Client: The target is the bacterial small ribosomal subunit protein bS6: MLREYDFTIITKGDLVESEHHKVLQGYENLMTIKGGEILKRDDWGSKRLAYPIGKSFRGNYVNYDFVGAPDSVAEMERLMRIDDNVLRYLVVRMDEESDGAIDVSARKAELAKQDREAKEAEMKRRKE

The starting nanobody is: QVQLVESGGGSVQAGGSLRLSCAASGQTFSIDAMGWFRQAPGKEREGVAALLIIIGKTYYADSVKGRFTVSLDNAKNTVYLQMNSLKPEDTALYYCAAYYMGRTVHLNGNNAAYWGQGTQVTVSA

How does it sit?

Consultant: Every structure and outcome here is a computed prediction, with nothing measured in a lab. Residues are numbered sequentially along each chain, not by an antibody scheme.

In CDR3, the binder's Val105 pairs backbone to backbone with Val91 and Arg93 on a target strand, while Thr104 hydrogen-bonds to the target's helical Glu77. In CDR2, Leu52, Ile54, Ile55 and Tyr59 cover the target's sheet. Salt bridges join binder Asp32 to target Arg88, and binder Lys57 to target Asp6.

Client: How does the first trial, F29G with I54L, change binding?

Consultant: It is predicted to erode binding. The binder's Phe29, in CDR1, has no stable contact, and glycine there only grazes target Tyr51. Binder position 54 trades packing against target Arg88 for Ile10. Glycine may loosen the loop, but the two swaps can't be judged separately. Neither is kept.

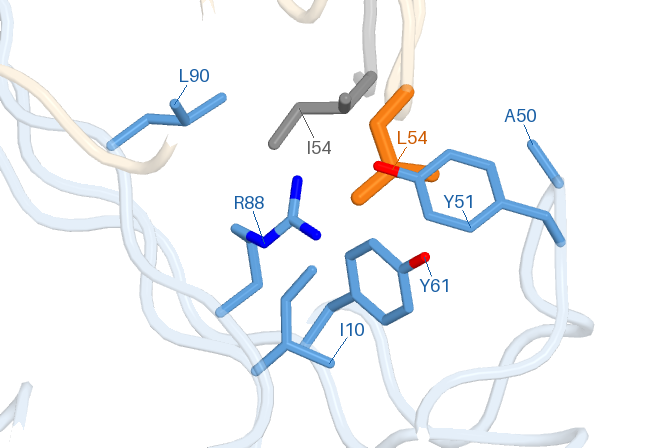
The I54L swap, old side chain gray and new orange, with target residues including Ile10 and Arg88 in blue. In every panel, a dashed line is a polar contact in that particular model; only those that persist from model to model count as bonds in the text.

Client: Do F29G, D32N and T104E together improve, impair or maintain binding?

Consultant: The prediction is that they impair it, so the start remains the running best. The binder's Asn32 gives up the salt bridge to target Arg88 and merely brushes Leu90. Its Glu104 still rests on target Val91, but puts a negative charge beside Glu77, where threonine makes a hydrogen bond. Gly29 finds no lasting partner. Any of these could contribute.

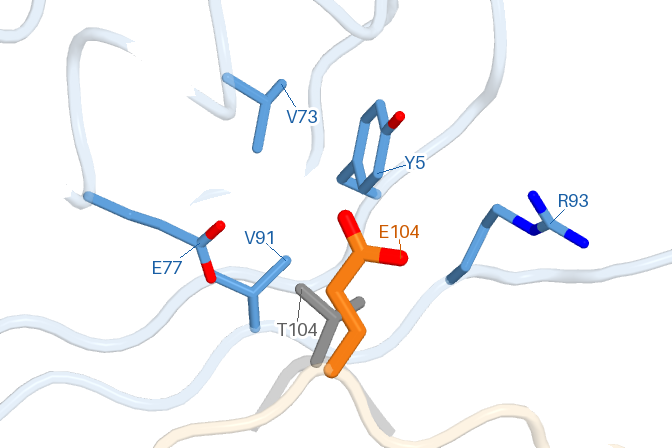
The T104E swap, with target Glu77, Val91 and Arg93.

Client: Do D32E and Y59M make the binder less effective?

Consultant: Yes, it is modelled as less effective, and both are dropped. The binder's longer Glu32 hydrogen-bonds to target Tyr51 instead of pairing with Arg88. Its Met59 keeps tyrosine's packing against target Asp6, Val92 and Met94, but has no hydroxyl to bond with Asp6. New packing of binder Met101 against Arg88 apparently doesn't compensate.

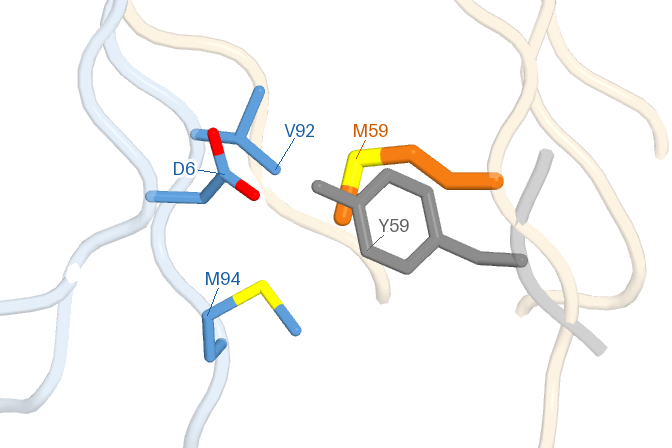
The Y59M swap, with target Asp6, Val92 and Met94.

Client: Could F29G, T104E and N108G boost affinity?

Consultant: No, predicted binding falls sharply, and the running best stands. This variant can't be placed reliably on the target, so there are no new contacts to read. Of the original binder residues, only Thr104 has steady contacts, with target Glu77 and Val91, and the size of the drop goes unexplained.

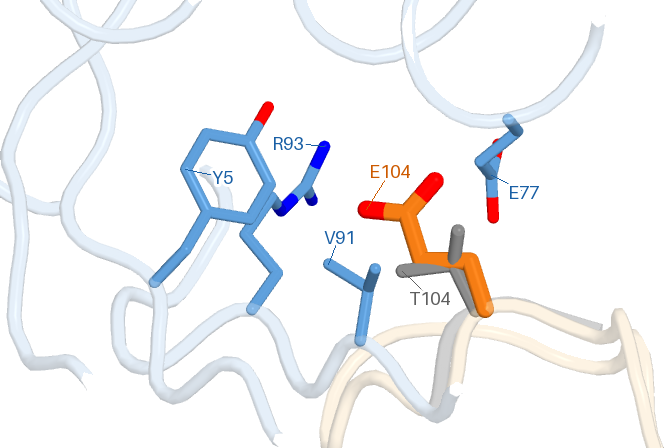
The T104E swap, with target Tyr5, Glu77, Val91 and Arg93.

Client: Would a variant with F29G, D32N and N110L bind better or worse than the running best?

Consultant: Worse, by the prediction, so it is set aside. The binder's Asn32 again lacks the salt bridge to target Arg88 and only skims Tyr89 and Leu90. Its Gly29 grazes target Tyr51, and position 110 stays unengaged. Binder Lys57 and Met101 gain some packing. F29G recurs in these setbacks, though never alone.

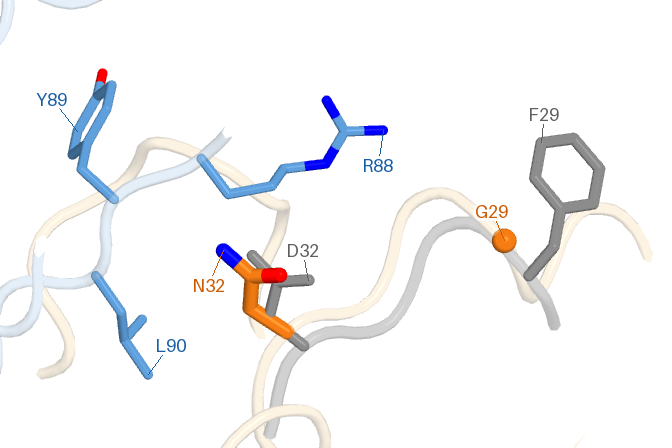
The D32N and F29G swaps, with target Arg88, Tyr89 and Leu90.

Client: Briefly, what do L52N and R103V do to binding?

Consultant: They boost predicted binding, and this becomes the running best. The binder's Leu52 lies against target Leu90 and Val92; asparagine keeps the Leu90 contact and adds a hydrogen bond to Thr8, so a small polar side chain seems to suit this spot. Binder position 103 touches only lightly as either residue, though removing its charge could matter too.

Elsewhere, the backbone of binder Phe29 now bonds to target Arg88, while binder Ala33 and Ile54 settle against target Leu90 and Tyr61, respectively.

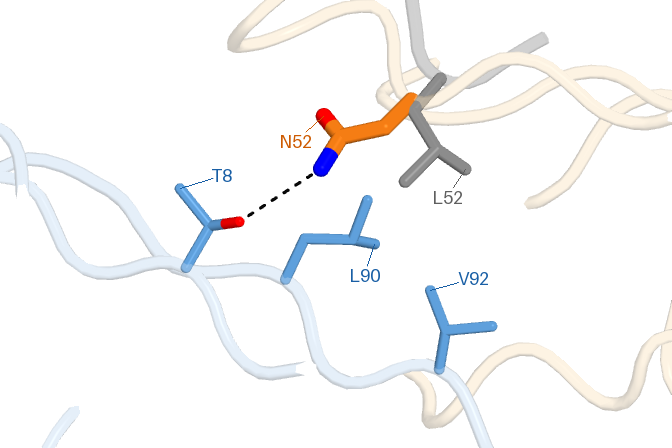
The L52N swap, with target Thr8, Leu90 and Val92.

Client: On that design, what is your estimate for M101Y, G102F and T104H?

Consultant: They are expected to impair binding and aren't kept. The binder's Tyr101 lies against target Arg88 as methionine does, and its His104 retains a hydrogen bond to Glu77. Its Phe102 trades glycine's backbone bond to target Tyr89 for packing across Arg81, Leu87, Arg88 and Tyr89, while binder Val103 takes up backbone pairing with Tyr89.

However, binder Phe29 loses its bond to Arg88, binder Leu107 leaves target Val92, and binder Lys65 nears the similarly charged target Arg107. The added bulk may shift the fit.

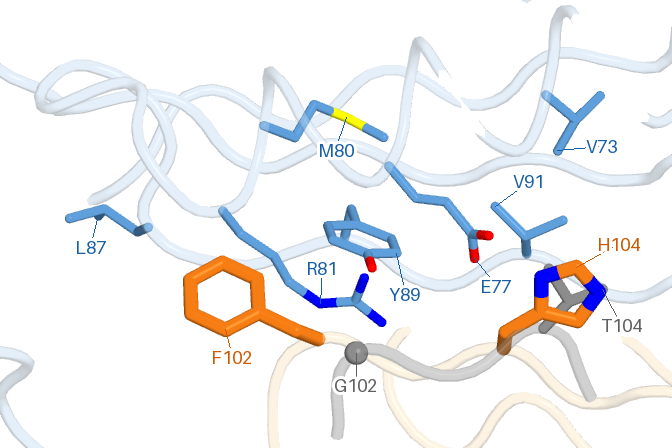
The T104H and G102F swaps, with target Glu77, Arg81, Leu87, Tyr89 and Val91.

Client: Do D32E, N52P and I53V leave the binder less effective?

Consultant: Yes, computed binding is weaker, so the running best is unchanged. The binder's Glu32 leaves target Arg88 for Leu90, losing the salt bridge. Its Pro52 still meets Leu90 but has no side-chain amide to bond with Thr8, and its Val53 just reaches target Ala50 and Tyr51. CDR2 gains packing, but binder Phe29 loses its backbone bond. The lost polar contacts plausibly matter more.

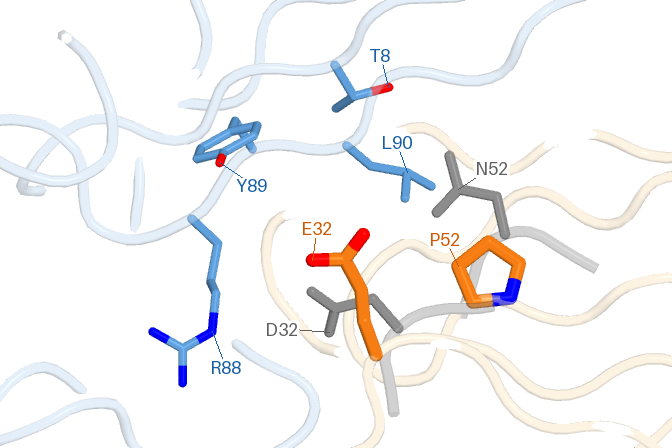
The D32E and N52P swaps, with target Thr8, Arg88, Tyr89 and Leu90.

Client: Could D32N, I53L and N108G strengthen binding?

Consultant: Yes, they are predicted to, and all three join the running best. The binder's Asn32 replaces the salt bridge with hydrogen bonds to target Arg88 and the backbone of Tyr89. An amide can both donate and accept such bonds. It makes neither in the earlier trials, so its value probably depends on its neighbours, here including Phe29 and Asn52.

Binder positions 53 and 108 have no steady contact before or after, though they could affect loop shape. Binder Ile54 gains packing with target Thr8, and binder Met101 with Tyr89, while binder Gly102 and Leu107 lose contacts.

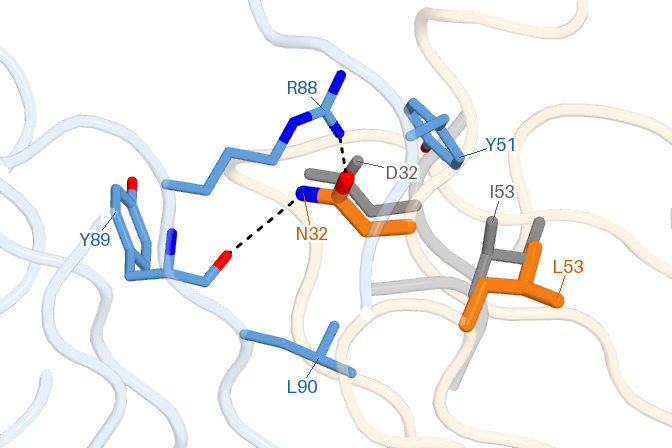
The D32N and I53L swaps, with target Tyr51, Arg88, Tyr89 and Leu90.

Client: Would adding S30I, Y59K and V105L be better or worse for binding?

Consultant: Far worse in the prediction, so none is carried forward. The binder's Lys59 forms a salt bridge with target Asp65, but loses tyrosine's bond to Asp6 and its packing with Val92, and sits near the target's positive Arg107. Binder Leu105 keeps valine's contacts, while Ile30 loses serine's light touch on target Arg88. The bonds from binder Phe29 to Arg88 and binder Asn32 to Tyr89 also go, suggesting that both CDR1 and CDR2 are disturbed.

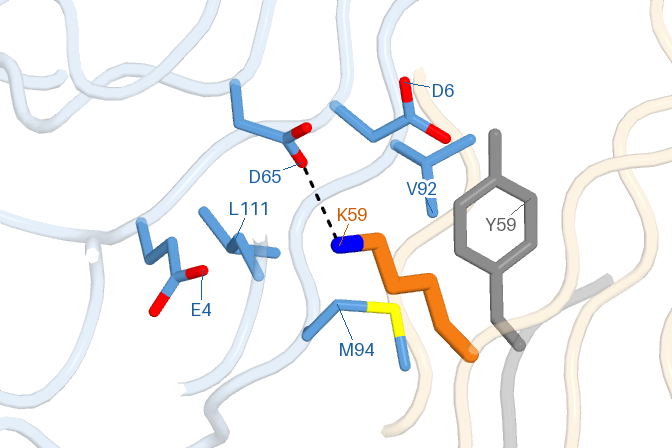
The Y59K swap, with target Asp6, Asp65, Val92 and Met94.

Client: How do I31L, I54L and T104E change binding?

Consultant: They boost modelled binding, giving a new running best. The binder's Leu54 keeps isoleucine's contacts with target Thr8, Ile10 and Tyr89, and exchanges Tyr61 for Arg88. Its Leu31 remains peripheral. Its Glu104 loses the hydrogen bond to target Glu77 and brings like charges together, yet packs against Arg93 as well as Val91.

That packing may offset the repulsion, but no swap is isolated. I54L and T104E also appear in losing trials, so context seems to matter.

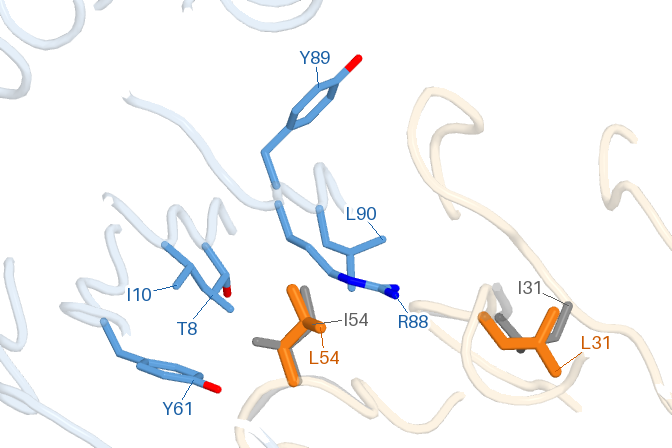
The I54L and I31L swaps, with target Thr8, Ile10, Tyr61, Arg88 and Tyr89.

Client: Are S30F, L31E and G102E likely to improve, impair or maintain binding?

Consultant: They are expected to impair it greatly, and are discarded. The binder's Phe30 has no stable partner, its Glu31 grazes target Tyr51 instead of Arg88, and its Glu102 brushes target Arg81 and Tyr89. The old residues also touch only lightly, so direct contacts explain little. The harm may be indirect, since binder Phe29 loses its bond to Arg88 and binder Met101 comes off Tyr89.

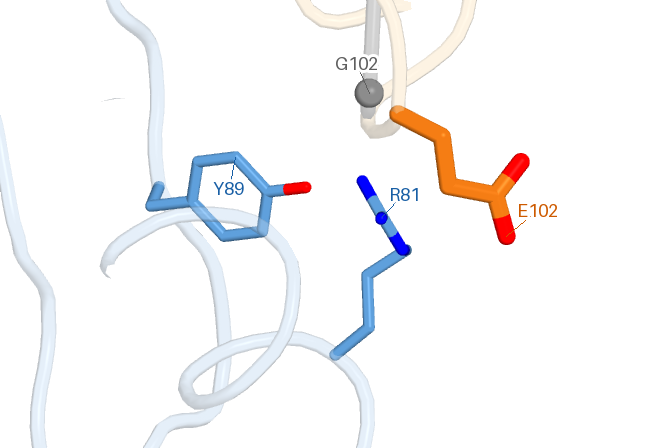
The G102E swap, with target Arg81 and Tyr89.

Client: Do N32W, G102V and V105L render the binder less effective?

Consultant: Yes, far less by the prediction, so the running best holds. The binder's Trp32 lies against target Arg88 and Tyr89 without asparagine's hydrogen bonds, and its Val102 presses on target Glu77, which glycine only skims. Its Leu105 loses the backbone pairing with target Val91 and Arg93. Leucine keeps that pairing in an earlier trial, so the combined bulk may be prying the strands apart.

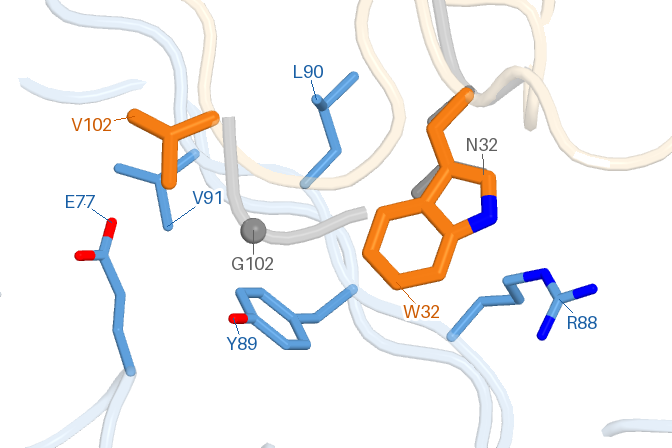
The N32W and G102V swaps, with target Glu77, Arg88 and Tyr89.

Client: Could I55V, Y59Q and G108P raise affinity?

Consultant: No, computed binding drops steeply, and none is kept. The binder's shorter Val55 holds target Trp44 but no longer reaches Tyr61 or Asn63. Its Gln59 still hydrogen-bonds to target Asp6 but stops packing against it, and its Pro108 gains contact with target Glu96. Binder Phe29 and Leu54 both lose contacts with Arg88. Thinner coverage of the sheet is a plausible cause, as is proline's rigidity.

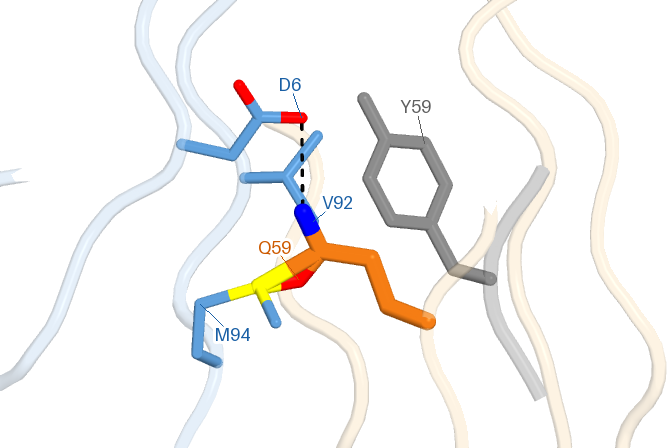
The Y59Q swap, with target Asp6, Val92 and Met94.

Client: Would N52I, G102D and G108F bind better or worse than the running best?

Consultant: Far worse, as predicted, so they are dropped. No dependable arrangement of the complex emerges, which leaves the cause uncertain. Isoleucine can't make the bond from binder Asn52 to target Thr8, and replacing two glycines may restrict the shapes CDR3 can take.

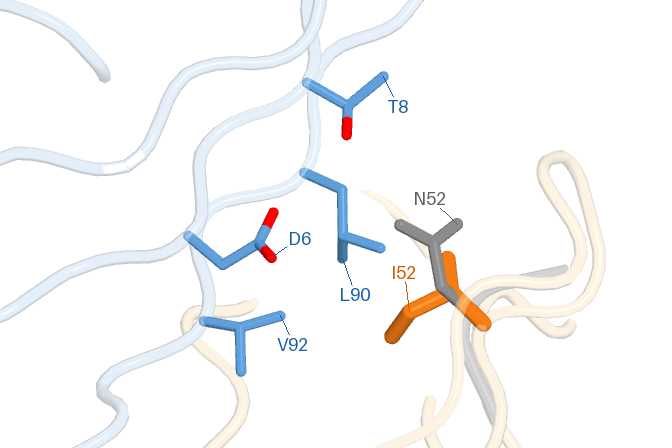
The N52I swap, with target Asp6, Thr8, Leu90 and Val92.

Client: Which design is best overall?

Consultant: The one carrying I31L, D32N, L52N, I53L, I54L, R103V, T104E and N108G. It is predicted to bind far better than the start, with a confidently modelled interface: QVQLVESGGGSVQAGGSLRLSCAASGQTFSLNAMGWFRQAPGKEREGVAALNLLIGKTYYADSVKGRFTVSLDNAKNTVYLQMNSLKPEDTALYYCAAYYMGVEVHLGGNNAAYWGQGTQVTVSA

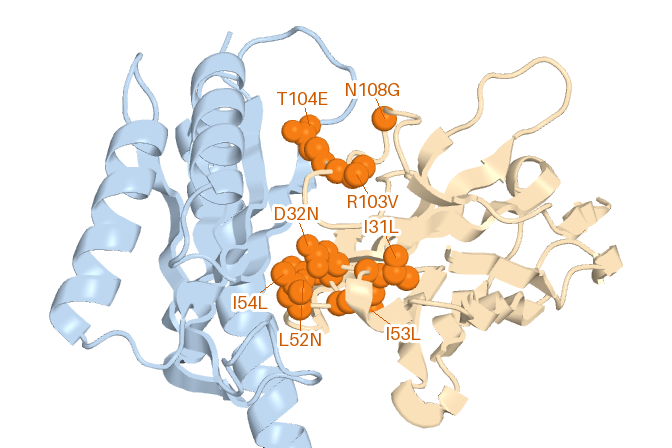
The whole final complex, target pale blue and binder pale orange, with side chains that differ from the start as orange spheres.

Client: So what does this target want from a binder?

Consultant: The predictions favor backbone pairing between binder Val105 and target Val91 and Arg93, with CDR2 covering the neighbouring sheet. That coverage uses sizeable aliphatic side chains, with binder Leu54 over target Ile10 and Tyr89, and binder Ile55 over Trp44 and Tyr61. The binder's Tyr59 supplies both a ring for target Val92 and Met94 and a hydroxyl for Asp6, which also pairs with binder Lys57.

They also favor small amides at binder positions 32 and 52, the first bonding to target Arg88 and Tyr89, the second to Thr8. Binder Phe29 is worth keeping, with its ring against target Tyr51 and its backbone bonded to Arg88.

They disfavor designs that put glycine at binder position 29, enlarge 32, or replace Asn52, Tyr59 or Gly102. Those swaps always come with others, so each warning is an inference, and a swap from a losing combination can still belong in a better one.